Supplementary note: sequence edits in a designed minibinder against a Bacillota nucleoside hydrolase domain

The target is an inosine/uridine-preferring nucleoside hydrolase domain-containing protein from Bacillota, and the sequence used may be one domain of it. Enzymes of this family split nucleosides into a base and ribose. The binder is a 64-residue helical minibinder. Every structure and every binding effect described here is a computational prediction; none has been measured in a laboratory.

Target sequence: MTQRPFIIDCDTGTDDAIALMAAFGCPEIKVRAVTSVNGNVREEYTSANNLNLMEYLGIDVEVSRGATLPFYPRGNYYGTTHGRTGLGDVDLPDAQHSSFSKDMAPEVIRRIAAEENGELELLVVGPMTNIAIALSLYPQLKEQIKHIWFMGGAVKGGNVTSTAEFNIWVDPVAAKIVTESGIPLTMVGLDVTEKAVLGRKEEKELREYGSKASVLTADILEYMFKRCQGGGEDALMHDALALAAAVIPECLTCKETFLDVECRGEYTAGHTVTDLRGRMGKKPNASVAVELSLDIFKDWLVECIKRCGKA

Starting binder sequence: GVTPEEVVEYKKKYPKLFKKVPKDFYKQNGGLGFSPEEMELYLYRLQMNLVNMLKHKEAFDENN

The two are predicted to dock like this:
């Protein structure tokens, strides 16, 4: 009975927190560490959210601070989407007994990759800055990391710009370093994550279940519904769908492709180039999720959240 | 803002870490398609990221 070892690198935000709770409810994986990164909010908030969440849930796991700025800095882009601290209007108590790792995220990744002897997988649900720093400092990681699952990019379109998805747009240089690494990659981009909804039915079920994780998830979902202008009832689980790609792959259809990242274009910086038709003559280096079976995903996600914190 | 003086300071404070910064980045990363000037900028930003991370870690540890 061997669990798959994971590090989860995240810019904890609203849906990041839900993805974390789901991951700790997955019997298939062992979360070795949670590494924090600048993204949805400043790293000081993302790392605090991670530490506070783990203590609130009674989860004993290494939590590290990480990169505070992208390689290619952009002006101030922090909005109010995730609330002031990144968790919407949810107030977690500050951790009283837990402390951050003495190691920063790139060192945590190096150490655990070595300990896991080629079996370590990464779930990356924020900008890829920590992974790119780790690969730059410790090139042996190219042989030690088994797979990278990431939330980011899009085959078509974007969200922060017409051509770019937020996680890639924040740090396109980091993403390009990862796509060139030779590590097996799966991109879970907007093409499927914009369909990955939970609604009021799931909120009610989780709230009635009554565990700390399920009630916290329901509270985050309620915040997300309020942001849906005009009384919408759908909350997008971008980051949890990237976890689902690793754990319950039958909920997604993926295609192999050559994948690269545009770093320079005035209109296209942060675009994920997915050569699905094979026009560029390049060897495939990634899988891209192109279809979602929503009911499978929703049922799996709710059950993972219910299991979170039962130990 | 990380200053050039802070980069020098932190290289002295954490010499083992900064020794890991690639010396021949262009040769090792020719697949990225970066020019020598772009590689120089990347290496500078890598070092700034390390300093910035370490500064935030030190400030947090002092307060907690």
């Amino acid at each position: 009975m061997t669990q798959r070892p994971f590090i989860i690198d995240c810019d904890t935000g609203t849906d990041d927190a839900i993805a974390l709770m789901a991951a700790f409810g997955c019997p298939e994986i062992k979360v070795r560490a949670v590494t924090s990164v600048n993204g949805n909010v400043r790293e000081e908030y993302t790392s605090a959210n991670n530490l506070n969440l783990m203590e609130y849930l009674g989860i004993d796991v290494e939590v590290s601070r990480g990169a505070t700025l992208p390689f290619y800095p952009r002006g101030n882009y922090y909005g109010t989407t995730h609330g002031r601290t990144g968790l919407g209007d949810v107030d977690l108590p500050d951790a009283q007994h837990s402390s951050f790792s003495k190691d920063m995220a790139p060192e945590v990744i190096r150490r655990i990759a070595a300990e896991e002897n080629g079996e370590l997988e990464l779930l990356v649900v924020g900008p890829m800055t920590n992974i790119a720093i780790a690969l730059s400092l410790y090139p042996q990681l190219k042989e030690q990391i088994k797979h990278i699952w990431f939330m980011g990019g899009a085959v078509k379109g974007g969200n922060v710009t017409s051509t770019a998805e937020f996680n890639i747009w924040v740090d396109p240089v980091a993403a390009k370093i990862v796509t060139e690494s030779g590590i097996p990659l799966t991109m879970v981009g907007l093409d499927v994550t914009e369909k990955a909804v939970l609604g009021r039915k799931e909120e009610k079920e989780l709230r009635e279940y009554g565990s700390k994780a399920s009630v916290l998830t329901a509270d985050i979902l309620e915040y997300m519904f309020k942001r849906c202008q005009g009384g919408g009832e759908d909350a997008l689980m971008h980051d949890a769908l990237a976890l689902a790609a690793a754990v319950i792959p039958e909920c997604l259809t993926c295609k192999e492709t050559f994948l690269d990242v545009e770093c320079r274009g005035e209109y296209t910086a942060g675009h994920t180039v997915t050569d699905l038709r094979g026009r560029m003559g390049k060897k495939p280096n990634a899988s891209v999720a192109v279809e979602l079976s929503l009911d499978i995903f929703k049922d799996w996600l709710v059950e993972c959240i219910k299991r979170c914190g039962k130990a | 803002g990380v200053t050039p003086e802070e980069v020098v300071e932190y290289k002295k404070k954490y010499p083992k870490l900064f020794k890991k910064v690639p010396k021949d980045f262009y040769k090792q990363n020719g697949g990225l398609g970066f020019s020598p000037e772009e590689m120089e900028l990347y290496l500078y930003r890598l070092q700034m990221n390390l300093v910035n991370m370490l500064k935030h870690k030190e400030a947090f540890d002092e307060n907690n």

The site on the target combines loops and helix surfaces. One loop runs from Arg65 to Arg74 and includes Leu69, Pro70, Phe71, Tyr72 and Pro73; a second spans Phe100 to Met104. Beside them lie helical residues Ile133, Ser136 and Leu137, and further along Val173, Lys176, Ile177 and Glu180, with Cys263 and Arg264 in a nearby loop. The surface is therefore largely greasy, with charged residues around it. The starting binder meets it with helix 2, helix 3 and the loop between them. Each mutant below is compared with the reference, meaning the best design so far.

The first mutant combines p.Asn29Tyr in helix 2 with p.Asn52Asp and p.His56Tyr in helix 3. It is predicted to improve binding by a large margin, and it becomes the reference. In the starting design, binder Asn29 has no steady contact, whereas Tyr29 hydrogen-bonds to the side chain and backbone of target Ser136 and packs against Ile177. Asp52 keeps the hydrogen bond to Thr68 and also packs on it, while Tyr56 settles on Arg65, which His56 only grazes. Tyrosine's larger aromatic ring probably helps at positions 29 and 56, but the edits are not tested separately.

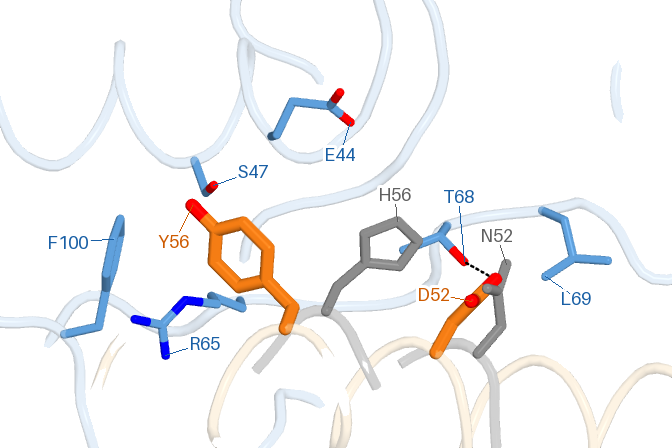
Close-up of p.His56Tyr and p.Asn52Asp, with the old side chains in gray, the new ones in orange and target residues including Arg65, Thr68 and Leu69 in blue. Only one of the repeated predictions is pictured each time, with dashes for its possible hydrogen bonds; the text follows the consensus of the predictions, so the two can differ.

The next mutant carries p.Leu17Trp and p.Val21Trp in helix 2 and p.Asn49Val in helix 3. Binding is predicted to be impaired, and severely; the reference stands. The two tryptophans do gain contacts, Trp17 with target Leu137 and Trp21 with Ser136 and Leu137. Val49 still packs on Ala67, Leu69 and Ile133, but the hydrogen bonds that Asn49 makes to Thr68 and to the backbone of Thr68 and Leu69 disappear. Valine's side chain cannot hydrogen-bond, which may contribute, though the three edits cannot be told apart.

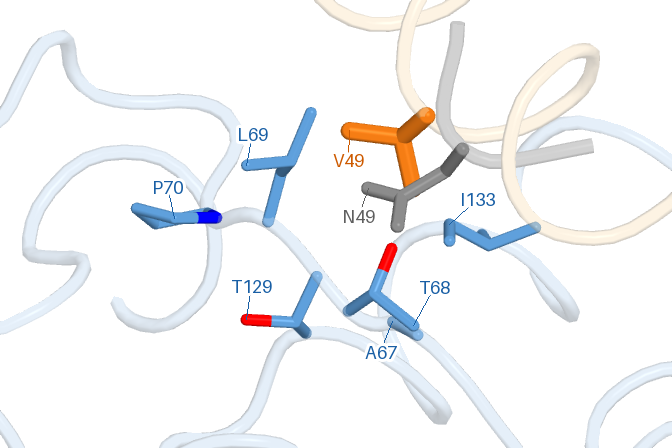
Close-up of p.Asn49Val with target residues Ala67, Thr68, Leu69, Pro70, Thr129 and Ile133.

A single edit at the same helix 3 position, p.Asn49Arg, is predicted to weaken binding, so the reference is unchanged. Arg49 trades the asparagine's contacts with target Ala67, Thr68 and Ile133 for packing on Phe71 and hydrogen bonds to the backbone of Pro70 and Phe71; it still packs on Leu69. Elsewhere, binder Tyr29 loses its packing on Ile177. The likely reason is that a long, charged side chain replaces a compact one beside greasy Ile133.

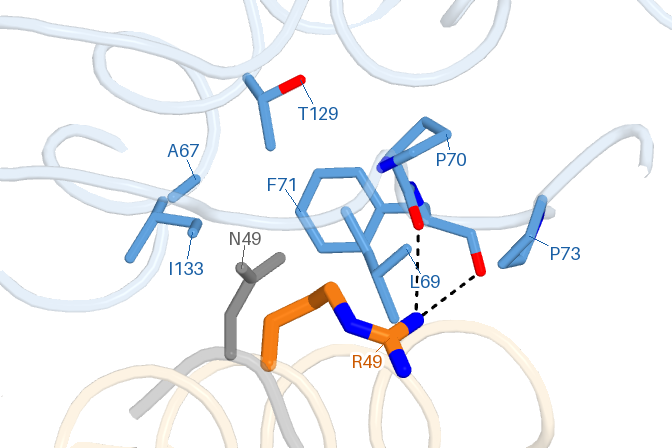
Close-up of p.Asn49Arg with target residues Ala67, Leu69, Pro70, Phe71, Pro73, Thr129 and Ile133.

In the mutant p.Asp52His, the edit lies further along helix 3. Predicted binding is essentially unchanged, and the reference is kept. Asp52 both hydrogen-bonds to and packs on target Thr68; His52 only packs on it. That hydrogen bond therefore seems to add little to the prediction.

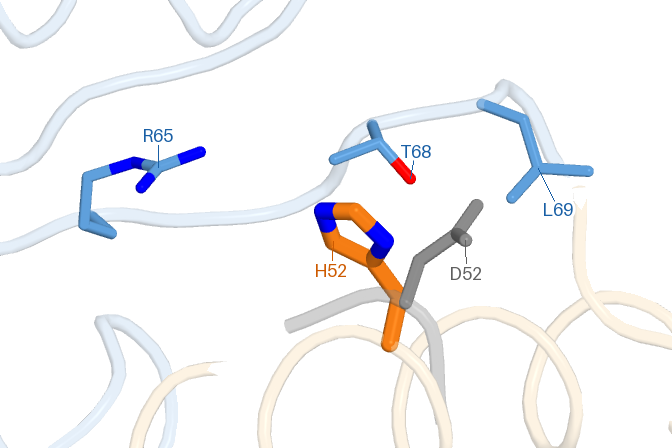
Close-up of p.Asp52His with target residues Arg65, Thr68 and Leu69.

Another mutant joins p.Phe34Trp, in the loop between helices 2 and 3, to p.Asp52Gly and p.Tyr56Glu in helix 3. It is predicted to impair binding, and the reference remains. Trp34 leaves target Lys176 and Cys263 for Val173 and Ile177, and Gly52 hardly meets Thr68. Glu56 forms a salt bridge with Arg65, as opposite charges allow, yet binder Tyr29 loses its hydrogen bonds to Ser136. The new charge pair apparently does not make up for the other changes, whose shares are unknown.

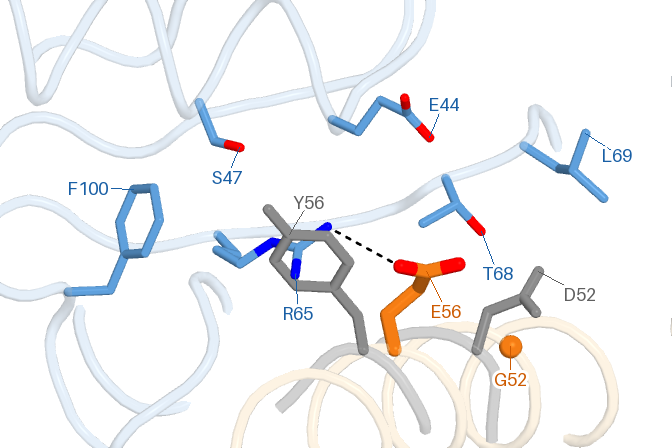
Close-up of p.Tyr56Glu and p.Asp52Gly with target residues Glu44, Ser47, Arg65, Thr68, Leu69 and Phe100.

Changed alone, the same loop position gives p.Phe34Met. This mutant, too, is predicted to weaken binding and leaves the reference in place. Phe34 packs on target Lys176 and Cys263, while Met34 makes only slight contact with Val173 and Arg264. A flexible side chain without an aromatic ring probably covers this patch less well.

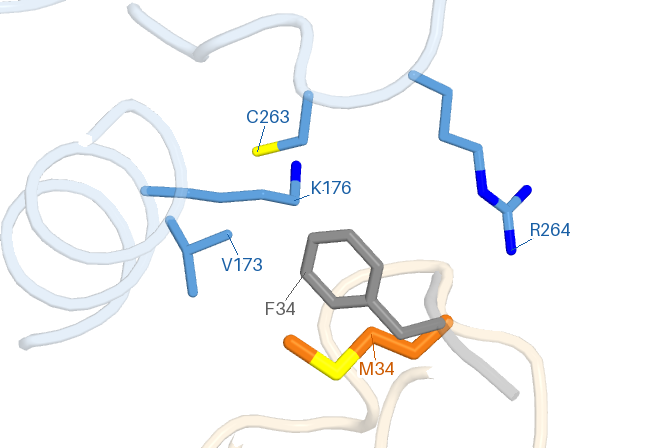
Close-up of p.Phe34Met with target residues Val173, Lys176, Cys263 and Arg264.

Three helix 3 edits come together in the mutant p.Asn49Gln, p.Tyr56His and p.Lys57Arg. Binding is predicted to be impaired, so the reference carries on. Gln49 keeps a hydrogen bond to the backbone of target Leu69 and its packing on Ile133, but loses Ala67 and Thr68. His56 exchanges Arg65 for Lys102, Met104 and a hydrogen bond to the backbone of Ser101. Arg57 sits close to Lys102, where like charges probably repel, although the lysine it replaces is also positive. No single edit can be blamed.

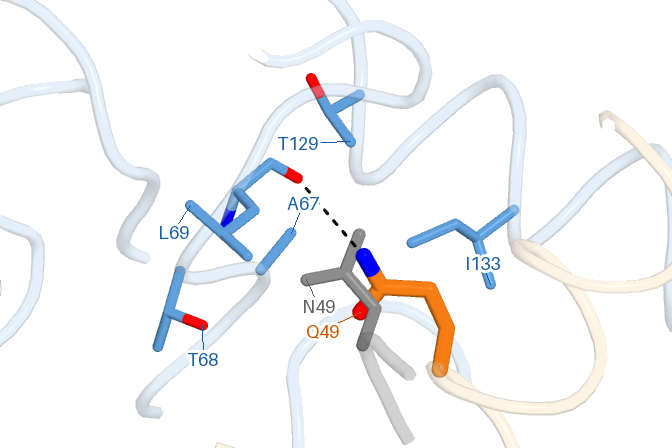
Close-up of p.Asn49Gln with target residues Ala67, Thr68, Leu69, Thr129 and Ile133.

The mutant p.Gly1Met alters the first residue of the binder, in a flexible end. It is predicted to improve binding, and it becomes the new reference. Gly1 has no steady contact, and Met1 merely brushes target Leu69. Other changes are mixed: binder Gln28 gains a hydrogen bond to Lys142 and Arg45 gains packing on Leu69, while Lys20 loses Tyr138 and Phe25 loses Ile177. These contacts do not clearly explain the gain.

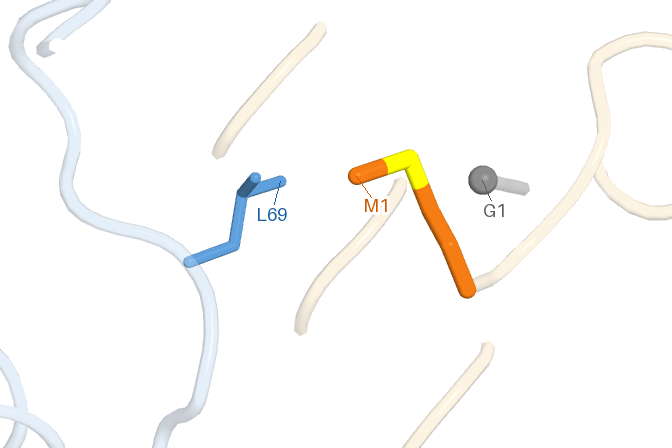
Close-up of p.Gly1Met with target residue Leu69.

Next come p.Leu32Val and p.Phe34Ile in the loop, with p.Glu38Leu at the start of helix 3. The mutant is predicted to weaken binding greatly, and the reference holds. Val32 gives up packing on target Glu180 but gains a hydrogen bond from its backbone to Lys176. Ile34 touches the same Lys176 and Cys263 as phenylalanine does. Leu38 packs on Tyr72 and Val173 but cannot keep the salt bridge of Glu38 with Arg264. Losing that charge pair is a plausible cause, not an isolated one.

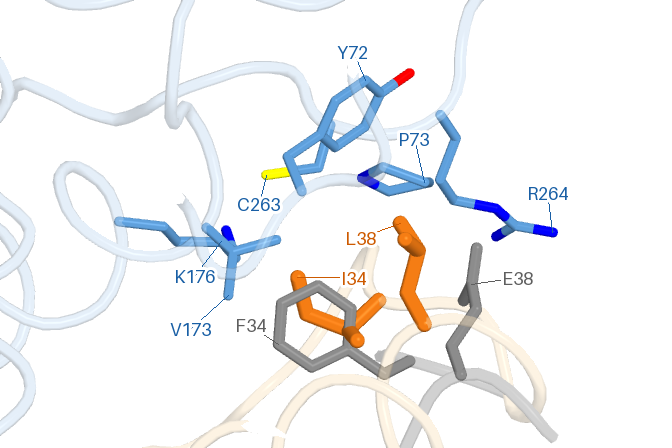
Close-up of p.Phe34Ile and p.Glu38Leu with target residues Tyr72, Pro73, Val173, Lys176, Cys263 and Arg264.

A further mutant combines p.Phe34Tyr in the loop with p.Arg45Ala and p.Asn49Arg in helix 3. Predicted binding is much impaired, and the reference does not change. Tyr34 retains target Lys176 but not Cys263. Arg45 packs on Leu69, Phe71 and Pro73 and hydrogen-bonds to the backbone of Pro70 and Phe71; Ala45 reaches only Phe71 and Tyr72. Arg49 takes over those backbone hydrogen bonds but loses Ile133. Alanine is probably too short to replace Arg45, but the whole binder also shifts on the target, which blurs any residue-by-residue reading.

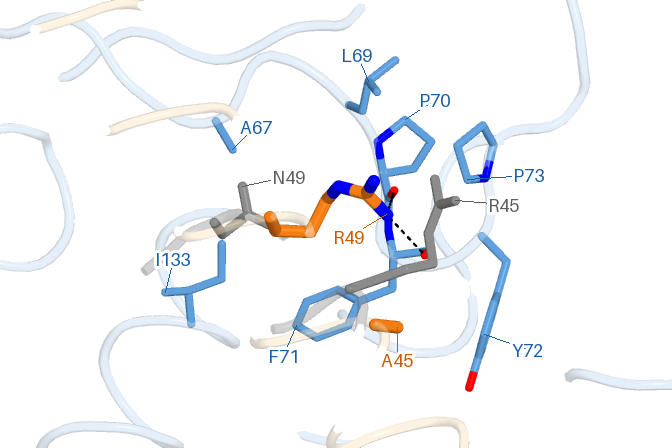
Close-up of p.Arg45Ala and p.Asn49Arg with target residues Ala67, Leu69, Pro70, Phe71, Tyr72, Pro73 and Ile133.

The following mutant has p.Phe25Ile and p.Tyr29Gln in helix 2 and p.Arg45Ile in helix 3. It is predicted to impair binding strongly, leaving the reference as it is. Ile25 gains packing on target Ser136. Gln29, however, has no steady contact where Tyr29 bonds to Ser136 and packs on Ile177, and Ile45 keeps Phe71 but loses Leu69, Pro73 and the backbone hydrogen bonds. Isoleucine's side chain cannot hydrogen-bond, which probably matters, though the edits' effects remain entangled.

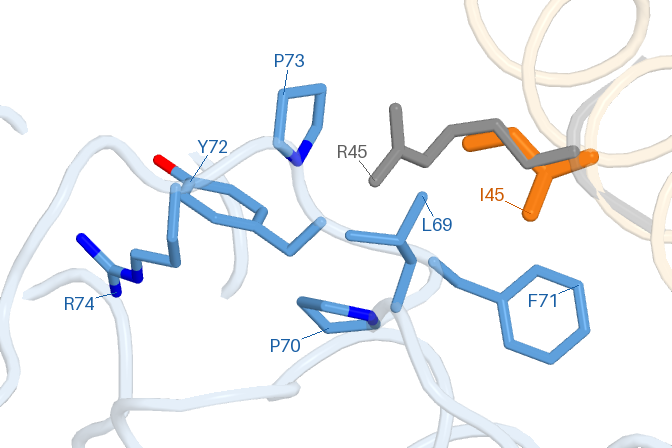
Close-up of p.Arg45Ile with target residues Leu69, Pro70, Phe71, Tyr72, Pro73 and Arg74.

At the center of the helix 3 contact surface, p.Leu46His is made alone. The prediction barely moves, and the reference is retained. His46 packs on the same target residues as Leu46: Phe71, Ile133, Ser136 and Leu137. Similar coverage by a ring of moderate size may explain the tolerance.

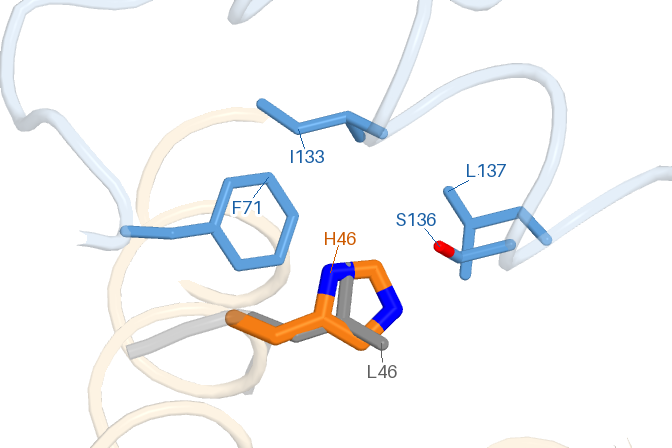
Close-up of p.Leu46His with target residues Phe71, Ile133, Ser136 and Leu137.

Another mutant brings together p.Gly33Ala and p.Phe34Trp in the loop and p.Phe60His near the end of helix 3. It is predicted to weaken binding by a wide margin, so the reference persists. Ala33 keeps the hydrogen bond from its backbone to target Arg264, and Trp34 keeps Lys176 and Cys263 while adding Val173. His60 stays on Lys102 but leaves Ser101, and binder Lys57 loses its packing on Lys102. Such small losses do not account for so large a drop.

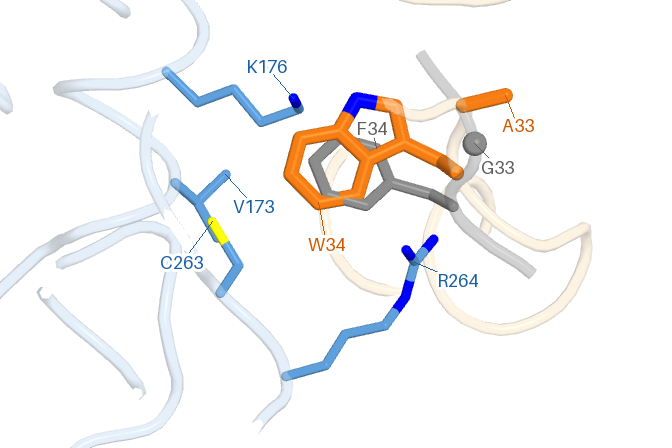
Close-up of p.Phe34Trp and p.Gly33Ala with target residues Val173, Lys176, Cys263 and Arg264.

The mutant p.Phe60Trp tests the helix 3 end on its own. Binding is predicted to stay about the same, and the reference is not replaced. Both Phe60 and Trp60 pack on target Ser101 and Lys102, so one aromatic ring seems able to stand in for another.

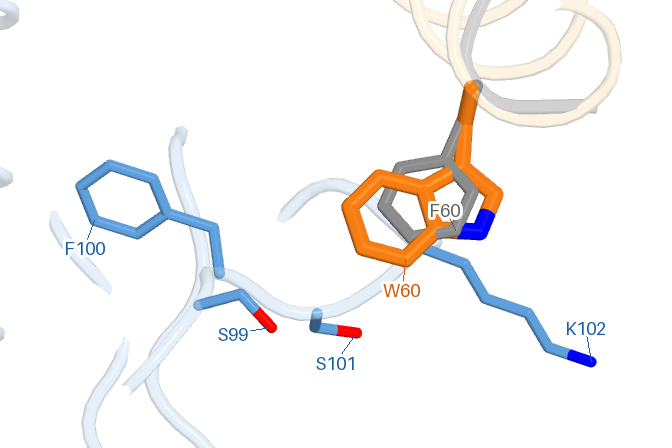
Close-up of p.Phe60Trp with target residues Ser99, Phe100, Ser101 and Lys102.

The best design overall is thus the one carrying p.Gly1Met, p.Asn29Tyr, p.Asn52Asp and p.His56Tyr. It is predicted to bind far better than the starting design, and its interface is modelled with confidence.

Final binder sequence: MVTPEEVVEYKKKYPKLFKKVPKDFYKQYGGLGFSPEEMELYLYRLQMNLVDMLKYKEAFDENN

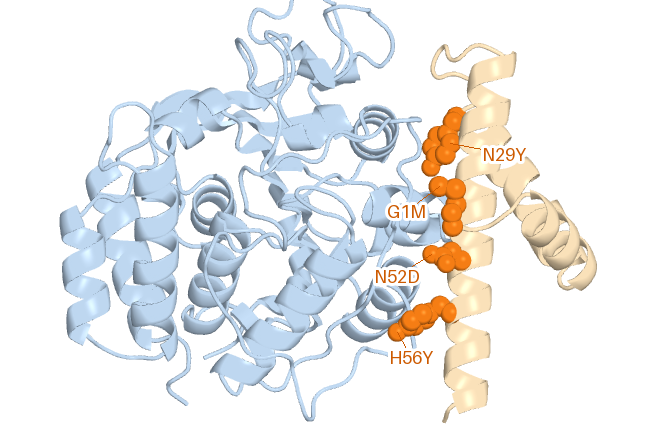
The whole final complex, with the target in pale blue, the binder in pale orange and the side chains that differ from the start as orange spheres.

Taken together, the predictions favor a binder that lays helix 3 across the target's greasy loop and helix surface, with helix 2 and the connecting loop alongside. Position 49 favors asparagine: arginine alone weakens predicted binding, and valine, glutamine and a second arginine appear only in mutants that lose. Position 34 favors phenylalanine over methionine, while tryptophan, isoleucine and tyrosine fare badly only in company. Arginine at 45, which reaches the backbone of target Pro70 and Phe71, and glutamate at 38, paired with Arg264, look worth keeping, although their replacements are never tested alone. The same caution applies to tyrosine at 29, near Ser136 and Ile177, and at 56, near Arg65 and the Ser101 to Met104 loop. Other positions are more forgiving: 46 accepts leucine or histidine, 52 aspartate or histidine, and 60 phenylalanine or tryptophan. Methionine at position 1 helps for reasons the contacts leave open. What the predictions advise against is swapping the compact, polar Asn49 for a long charged side chain, or giving up Phe34's cover of Lys176 and Cys263. They also caution that added bulk or a new salt bridge need not repay contacts lost elsewhere.